# Fitting an antibody to the charged loop and helices of FliL

This site on the flagellar protein FliL poses a mixed chemical problem. A loop carrying consecutive lysines lies beside strands with exposed backbone and helices that mix charged and greasy side chains. An antibody has to accommodate them all without burying polar groups unpaired.

The target sequence is: MKIPFILLLALLSTTSVKAADYAYFGFEPSIVTNYVAVKKKMGYVRLTVELMIEDSSNYDVVEHHSPLLRDAIIDIIGQQPEAKVRSINGRHEIQRLCEERVKQLLEQETGKPLIKKLLFTQWLDN

The starting antibody Fv is: VH: QVQLVQSGAEVKKPGSSVKVSCKASGYTFIGFMMHWVRQAPGQGLEWIGYINPKTGDTEYNQKFKDKATITADESTNTAYMELSSLRSEDTAVYYCARFNIYFGYWGQGTLVTVSS VL: DIQMTQSPSTLSASVGDRVTITCSASSSVEFLHWYQQKPGKAPKLLIYTAEVLKSGVPARFSGSGSGTEFTLTISSLQPDDFATYYCHQTDDDSLTFGQGTKVEVK

Computed backbone of the complex, before any changes:
Amino acid sequence: MKIPFILLLALLSTTSVKAADYAYFGFEPSIVTNYVAVKKKMGYVRLTVELMIEDSSNYDVVEHHSPLLRDAIIDIIGQQPEAKVRSINGRHEIQRLCEERVKQLLEQETGKPLIKKLLFTQWLDN
Amino acid sequence: QVQLVQSGAEVKKPGSSVKVSCKASGYTFIGFMMHWVRQAPGQGLEWIGYINPKTGDTEYNQKFKDKATITADESTNTAYMELSSLRSEDTAVYYCARFNIYFGYWGQGTLVTVSS
Amino acid sequence: DIQMTQSPSTLSASVGDRVTITCSASSSVEFLHWYQQKPGKAPKLLIYTAEVLKSGVPARFSGSGSGTEFTLTISSLQPDDFATYYCHQTDDDSLTFGQGTKVEVK
């Protein structure tokens, strides 16, 4: 009669679901940067960016490198043409570029990319 | 990685002109405005003007509108500033700076000395 | 044109001091930046948009303020920090700098 209970405990042991251990780092204040406009003055965009950190114990390391990461995001967006900045597909491409660059920089500095995703949670363009 | 390298120091006589160059590397040249800033000896920083290197459009501080002409050459990733009708008060260090809401990257400066 | 006024013009300080430099704008600005300049060198960006630290700048530097009043603070002055500091606004086409604050050895 205790064999089913022992098997159930073993099954629970072997089927243990690891709790998701994500943390989110938000750049504060929001990021402001130029983009390439066709008009005399450069356009600029204000955006909120969050990094999904794969292991929450890495939060302080990601925060420590955040000035480097912010500068990289600014440089990517600053080089984008207005058409990309103002379109949904363009913003998805920009998000992918920023995500890949942030992972690359974190890997260079720490040996691992540390984040799973870079998210644009607000985007205000002028 | 981003570098702005300016031409060397110049000594000029009053009434002549000078053309300062600023060669950019490490980024997409046409993606950012290029600005020029001056600093007279012992003085502060003063904005001169900019060029949009993609369009060729320029804007100048009104003080320098008849003094400075800013151009860019995409094929060489180089911005230029020409100063005309030089006077002794034009003696200064002239900087180029890449603009993205702020001046994140500066050239090393070019000293222009105007003396007889 | 937006005028930028720094205070003080000159500041004598010792290593380890907390240094505070202020910048006042003649009208409200959002895009206020701080630069450090050493003799014979180009300016170097420290702080942009009032409070954001540029990559590679030591954490002892901080910026604060909004509207017309802004502050650059060095929490514990180091020998490398003796320099001239400029505020700069890029809200309008005048792109004006403050007149500079020289931080020198006491």

Antibody residues carry HC or LC for heavy or light chain, numbered sequentially along each. Unprefixed residues belong to FliL. Every structure and binding effect here is computed, not measured.

## LC S55F

In silico, LC S55F has affinity on par with the starting design, the current lead. This CDR-L2 serine rests against P67 and D71. Phenylalanine trades the D71 packing for L68 and keeps the backbone hydrogen bond to D71, apparently an even exchange. Serine stays.

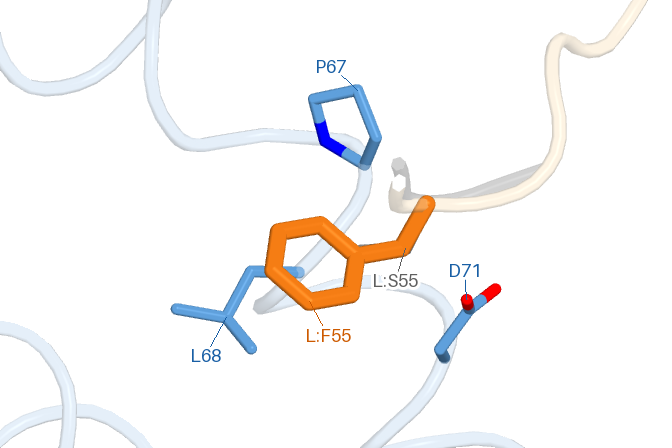
LC S55F near P67, L68 and D71, with the old side chain gray, the new one orange and target residues blue. In every panel, a dashed line is a polar contact in that particular model; only those that persist from model to model count as bonds in the text.

## LC Y48M and LC L53I

With LC Y48M and LC L53I, the antibody is predicted to associate less readily than the current lead. The framework tyrosine lies against R70 and I74 and hydrogen-bonds to D71, while methionine only grazes them. LC 53 skims P67 either way, so the lost tyrosine is the likelier cause.

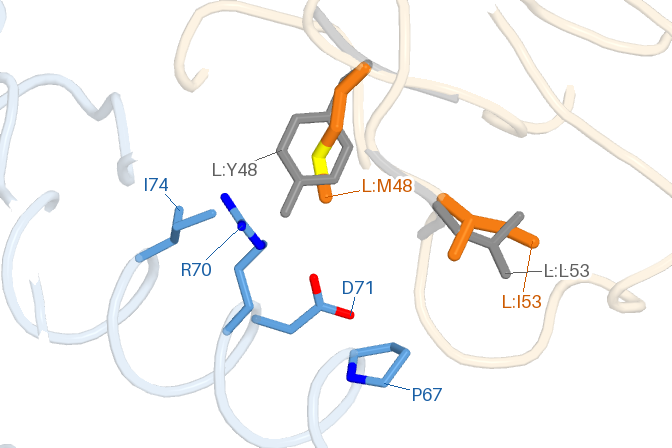
LC Y48M and LC L53I near P67, R70, D71 and I74.

## HC F99D and HC I101Y

For HC F99D with HC I101Y, the model expects binding to fall sharply. In CDR-H3, HC F99 brushes N34 and HC I101 nestles against V32, T33 and Y44. The variant cannot be placed reliably, so its contacts offer no explanation.

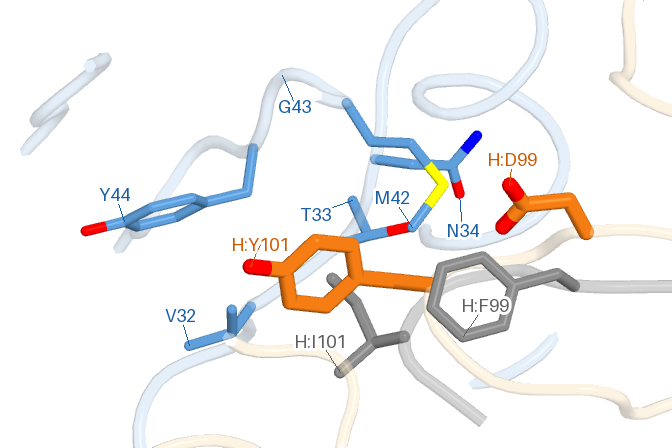
HC F99D and HC I101Y near V32, T33, N34 and Y44.

## HC G31N and HC K54L

HC G31N with HC K54L is predicted to bind more strongly than the current lead. In CDR-H1, asparagine reaches V36 and hydrogen-bonds to Q79, where glycine made only glancing contact. In CDR-H2, leucine meets V38 where lysine met V36, plausibly suiting a greasy spot on an already positive loop. Nearby, HC T55 gains a hydrogen bond to the K39 backbone. Both edits carry forward.

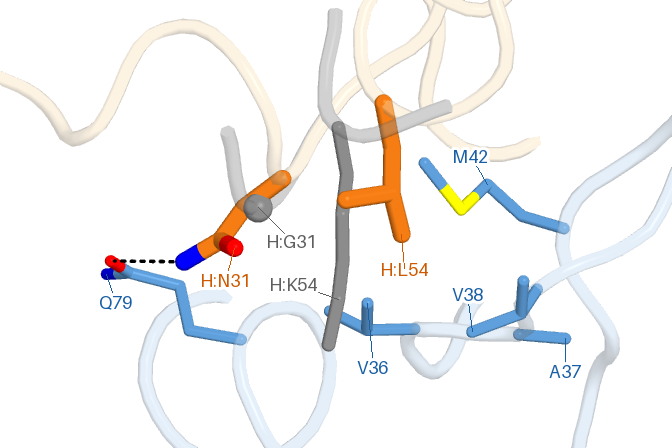
HC G31N and HC K54L near V36, V38 and Q79.

## HC F99Y and HC I101F

Computed affinity for HC F99Y with HC I101F drops far below the current lead's. Tyrosine skims N34 as before, and the new phenylalanine meets the same V32, T33 and Y44 as isoleucine. The ring may fit poorly, but the contacts do not explain the loss.

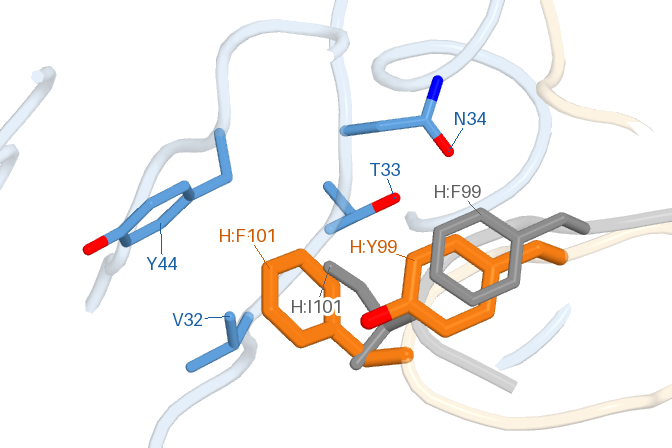
HC F99Y and HC I101F near V32, T33, N34 and Y44.

## HC I30T

The HC I30T variant associates more readily in the model and becomes the current lead. This CDR-H1 isoleucine only grazes M42, and threonine grazes V36 and M42. Such faint contacts do not account for the gain, though a polar side chain may suit the interface's edge.

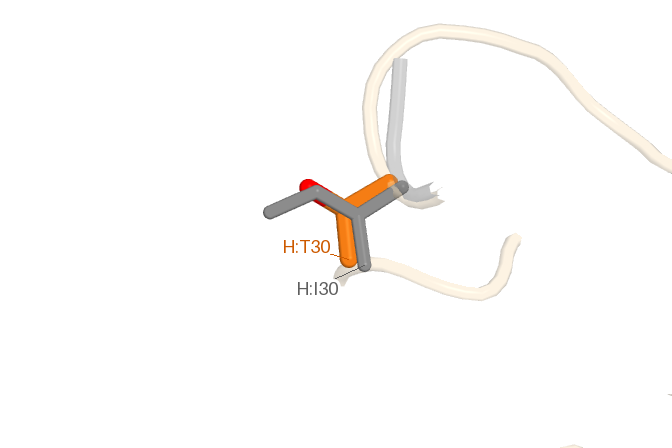
HC I30T, with no target residue close enough to draw.

## HC Y102S

For HC Y102S, binding is expected to fall. The CDR-H3 tyrosine touches I74 lightly, and serine has no lasting contact. Farther away, HC Y50 and HC T55 release the lysine loop, so the ring may help position the antibody.

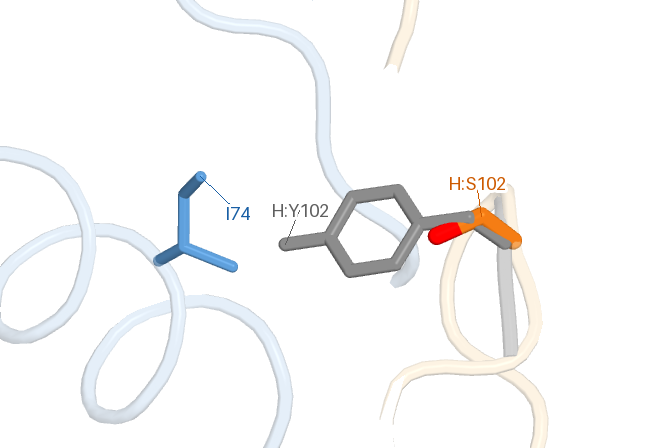
HC Y102S near I74.

## HC N52E

HC N52E appears in the model to bind far less strongly than the current lead. This CDR-H2 asparagine hydrogen-bonds to the K39 backbone, whereas glutamate hovers over A37 through K40, and neighboring contacts with V38 and K41 disappear. An acid looks attractive beside lysines, but it cannot donate a hydrogen bond as an amide can, which may matter more here.

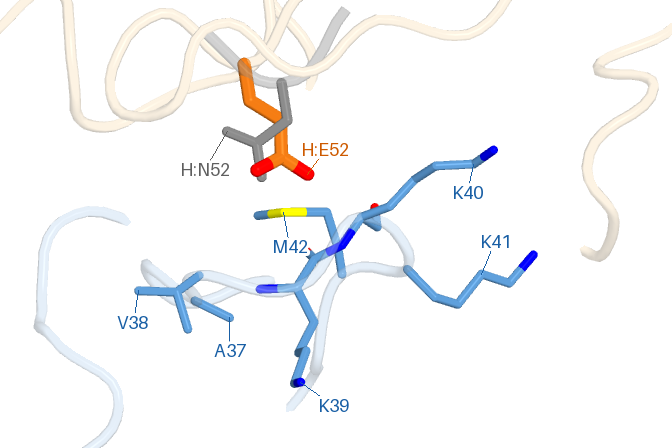
HC N52E beside the loop from A37 to M42.

## HC N31L

In silico, HC N31L has much lower affinity than the current lead. Leucine meets V36 and Q79 just as asparagine does, yet CDR-H2 loses contacts with V38, K39 and K41. Similar bulk seems insufficient without the polar amide.

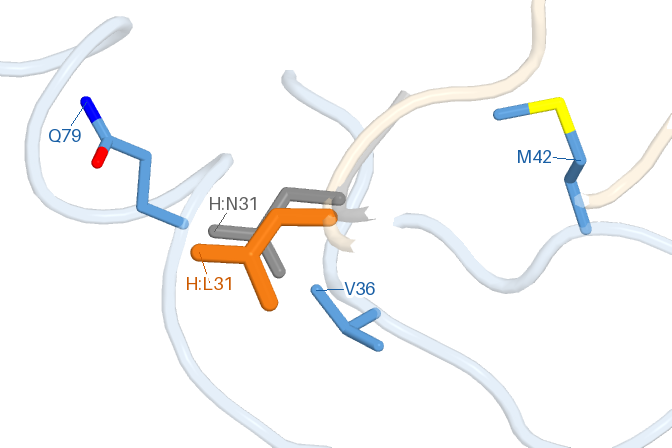
HC N31L near V36, M42 and Q79.

## HC T30A and HC N100F

The HC T30A and HC N100F variant is predicted to associate far less readily, and no trustworthy pose emerges. HC T30 is peripheral, but HC N100 hydrogen-bonds to T33 and the N34 backbone. A phenyl ring cannot do that, making HC N100F the stronger suspect.

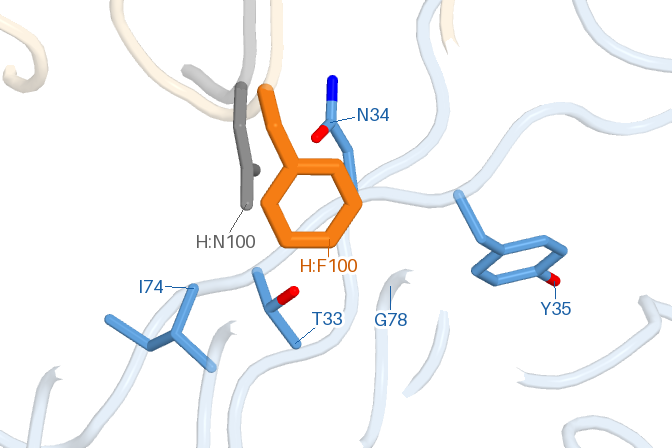
HC N100F near T33, N34 and Y35.

## HC N31G and HC I101F

For HC N31G with HC I101F, the model expects a steep fall in binding. Glycine gives up the packing against V36 and Q79, while phenylalanine keeps V32 and Y44 but loses T33. HC N52 also loses its bond to K39. This design alone cannot divide the blame.

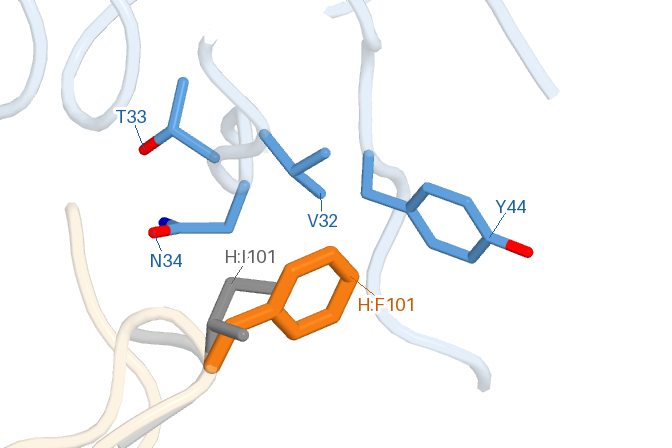
HC I101F near V32, T33, N34 and Y44.

## HC N31G

HC N31G alone is predicted to bind less strongly than the current lead. Glycine only brushes V36 and Q79, and CDR-H2 loosens on the loop. This supports asparagine's share in the earlier gain. The loss is milder than in the previous design, implying that HC I101F carries its own cost.

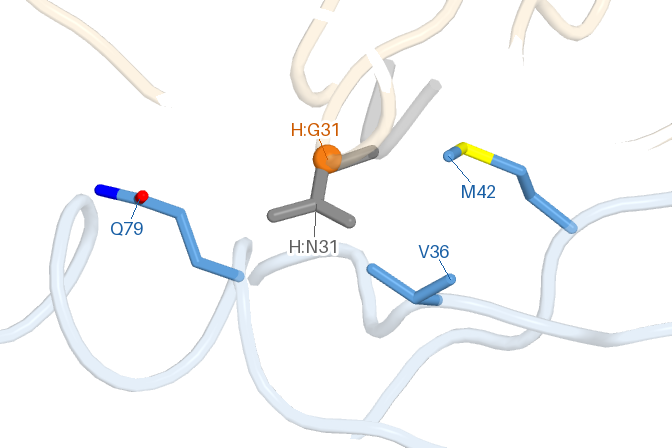
HC N31G near V36, M42 and Q79.

## HC T28L and HC Y50L

Modelled affinity declines sharply with HC T28L and HC Y50L. HC 28, in CDR-H1, skims Q79 either way. In CDR-H2, leucine abandons the tyrosine's contact with K41, and HC T55 lets go of K39. Neither edit can be singled out.

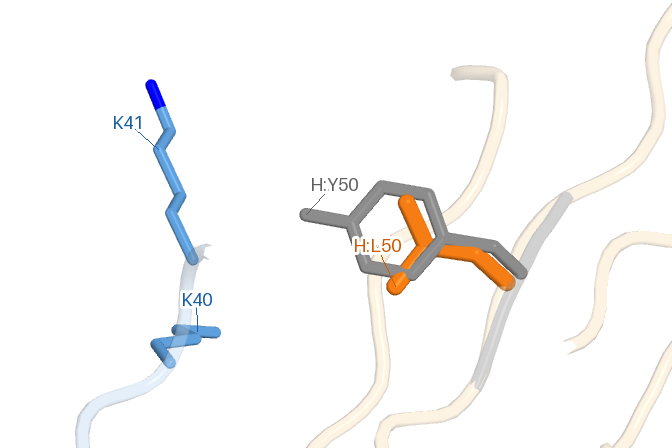
HC Y50L near K40 and K41.

## HC Y50S and LC E51S

With HC Y50S and LC E51S, predicted association improves, and this design becomes the current lead. HC S50 also abandons K41, so that loss alone is unlikely to explain the previous design. In CDR-L2, LC S51 retreats from P29. Elsewhere, HC N52 gains M42 and LC Y48 hydrogen-bonds to R70, while HC R98 loses its salt bridge to D75. Smaller side chains may let the antibody settle differently, though the credit cannot be split.

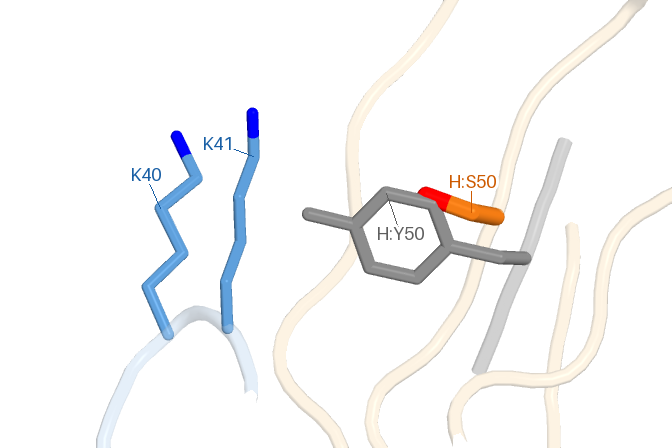
HC Y50S near K40 and K41.

## LC L53I and LC S55W

For LC L53I with LC S55W, binding is expected to hold. Isoleucine sits closer against P67, and tryptophan spreads across H65, P67 and L68 while leaving D71. Again, extra surface here seems to buy nothing, and the current lead stays.

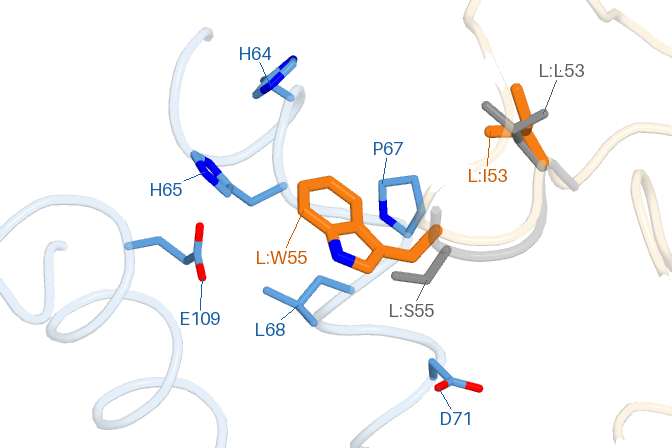
LC L53I and LC S55W near H65, P67, L68 and D71.

## HC M33Y and LC S55F

HC M33Y with LC S55F is predicted to bind far less strongly than the current lead. The CDR-H1 methionine lies against K41 and M42. Tyrosine keeps M42 and hydrogen-bonds to the K40 and M42 backbone, but HC N31 and HC F32 lose N34. LC F55 adds L68 and a backbone bond to D71. Since LC S55F was neutral earlier, the rigid tyrosine is the likelier problem, despite its new bonds.

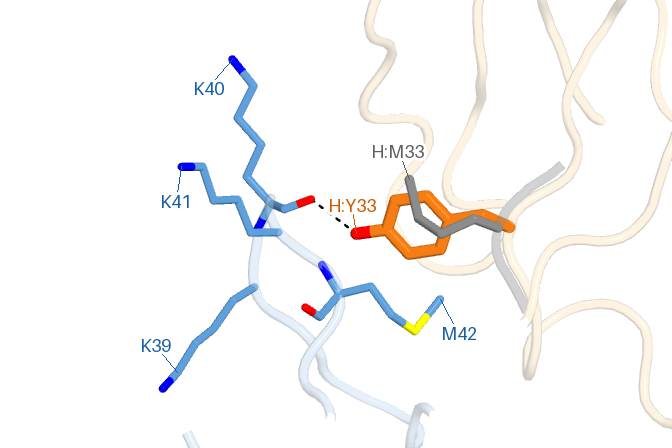
HC M33Y near K39, K40, K41 and M42.

## What FliL wants from a binder

The best design carries HC I30T, HC G31N, HC Y50S, HC K54L and LC E51S. It is predicted to bind far better than the start, with a confidently modelled interface.

Its sequence is: VH: QVQLVQSGAEVKKPGSSVKVSCKASGYTFTNFMMHWVRQAPGQGLEWIGSINPLTGDTEYNQKFKDKATITADESTNTAYMELSSLRSEDTAVYYCARFNIYFGYWGQGTLVTVSS VL: DIQMTQSPSTLSASVGDRVTITCSASSSVEFLHWYQQKPGKAPKLLIYTASVLKSGVPARFSGSGSGTEFTLTISSLQPDDFATYYCHQTDDDSLTFGQGTKVEVK

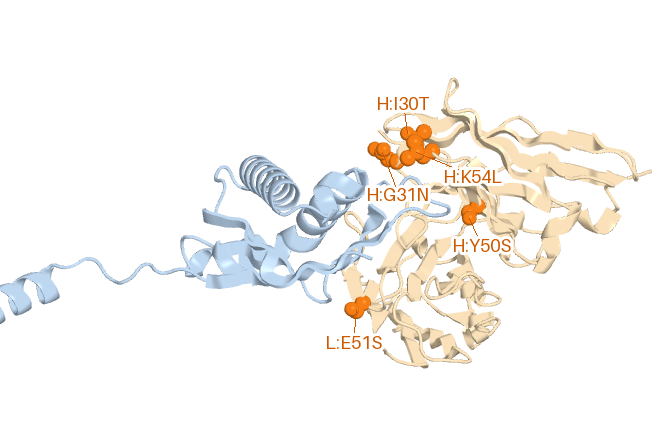
The final complex, with FliL pale blue, the antibody pale orange and side chains that differ from the start as orange spheres.

The predictions favor asparagine at the heart of the interface: HC N31 by V36 and Q79, HC N52 against the A37 and K39 backbone, and HC N100 against T33 and N34. Around these, they favor nonaromatic hydrophobic side chains, with HC M33 by M42, HC L54 by V38 and HC I101 by V32 and Y44.

The favored design also keeps tyrosines at LC 48, against R70 and I74, and at HC 102. It has small polar residues at HC 30, HC 50 and LC 51, the last two tested only together. Salt bridges from LC E30 to R46, LC K54 to D71 and LC D93 to K41 persist, although no edit probes them.

The predictions argue against glutamate at HC 52, leucine or glycine at HC 31, and probably aromatic rings at HC 33, HC 100 and HC 101. LC 55 tolerates a large ring but shows no predicted gain from one.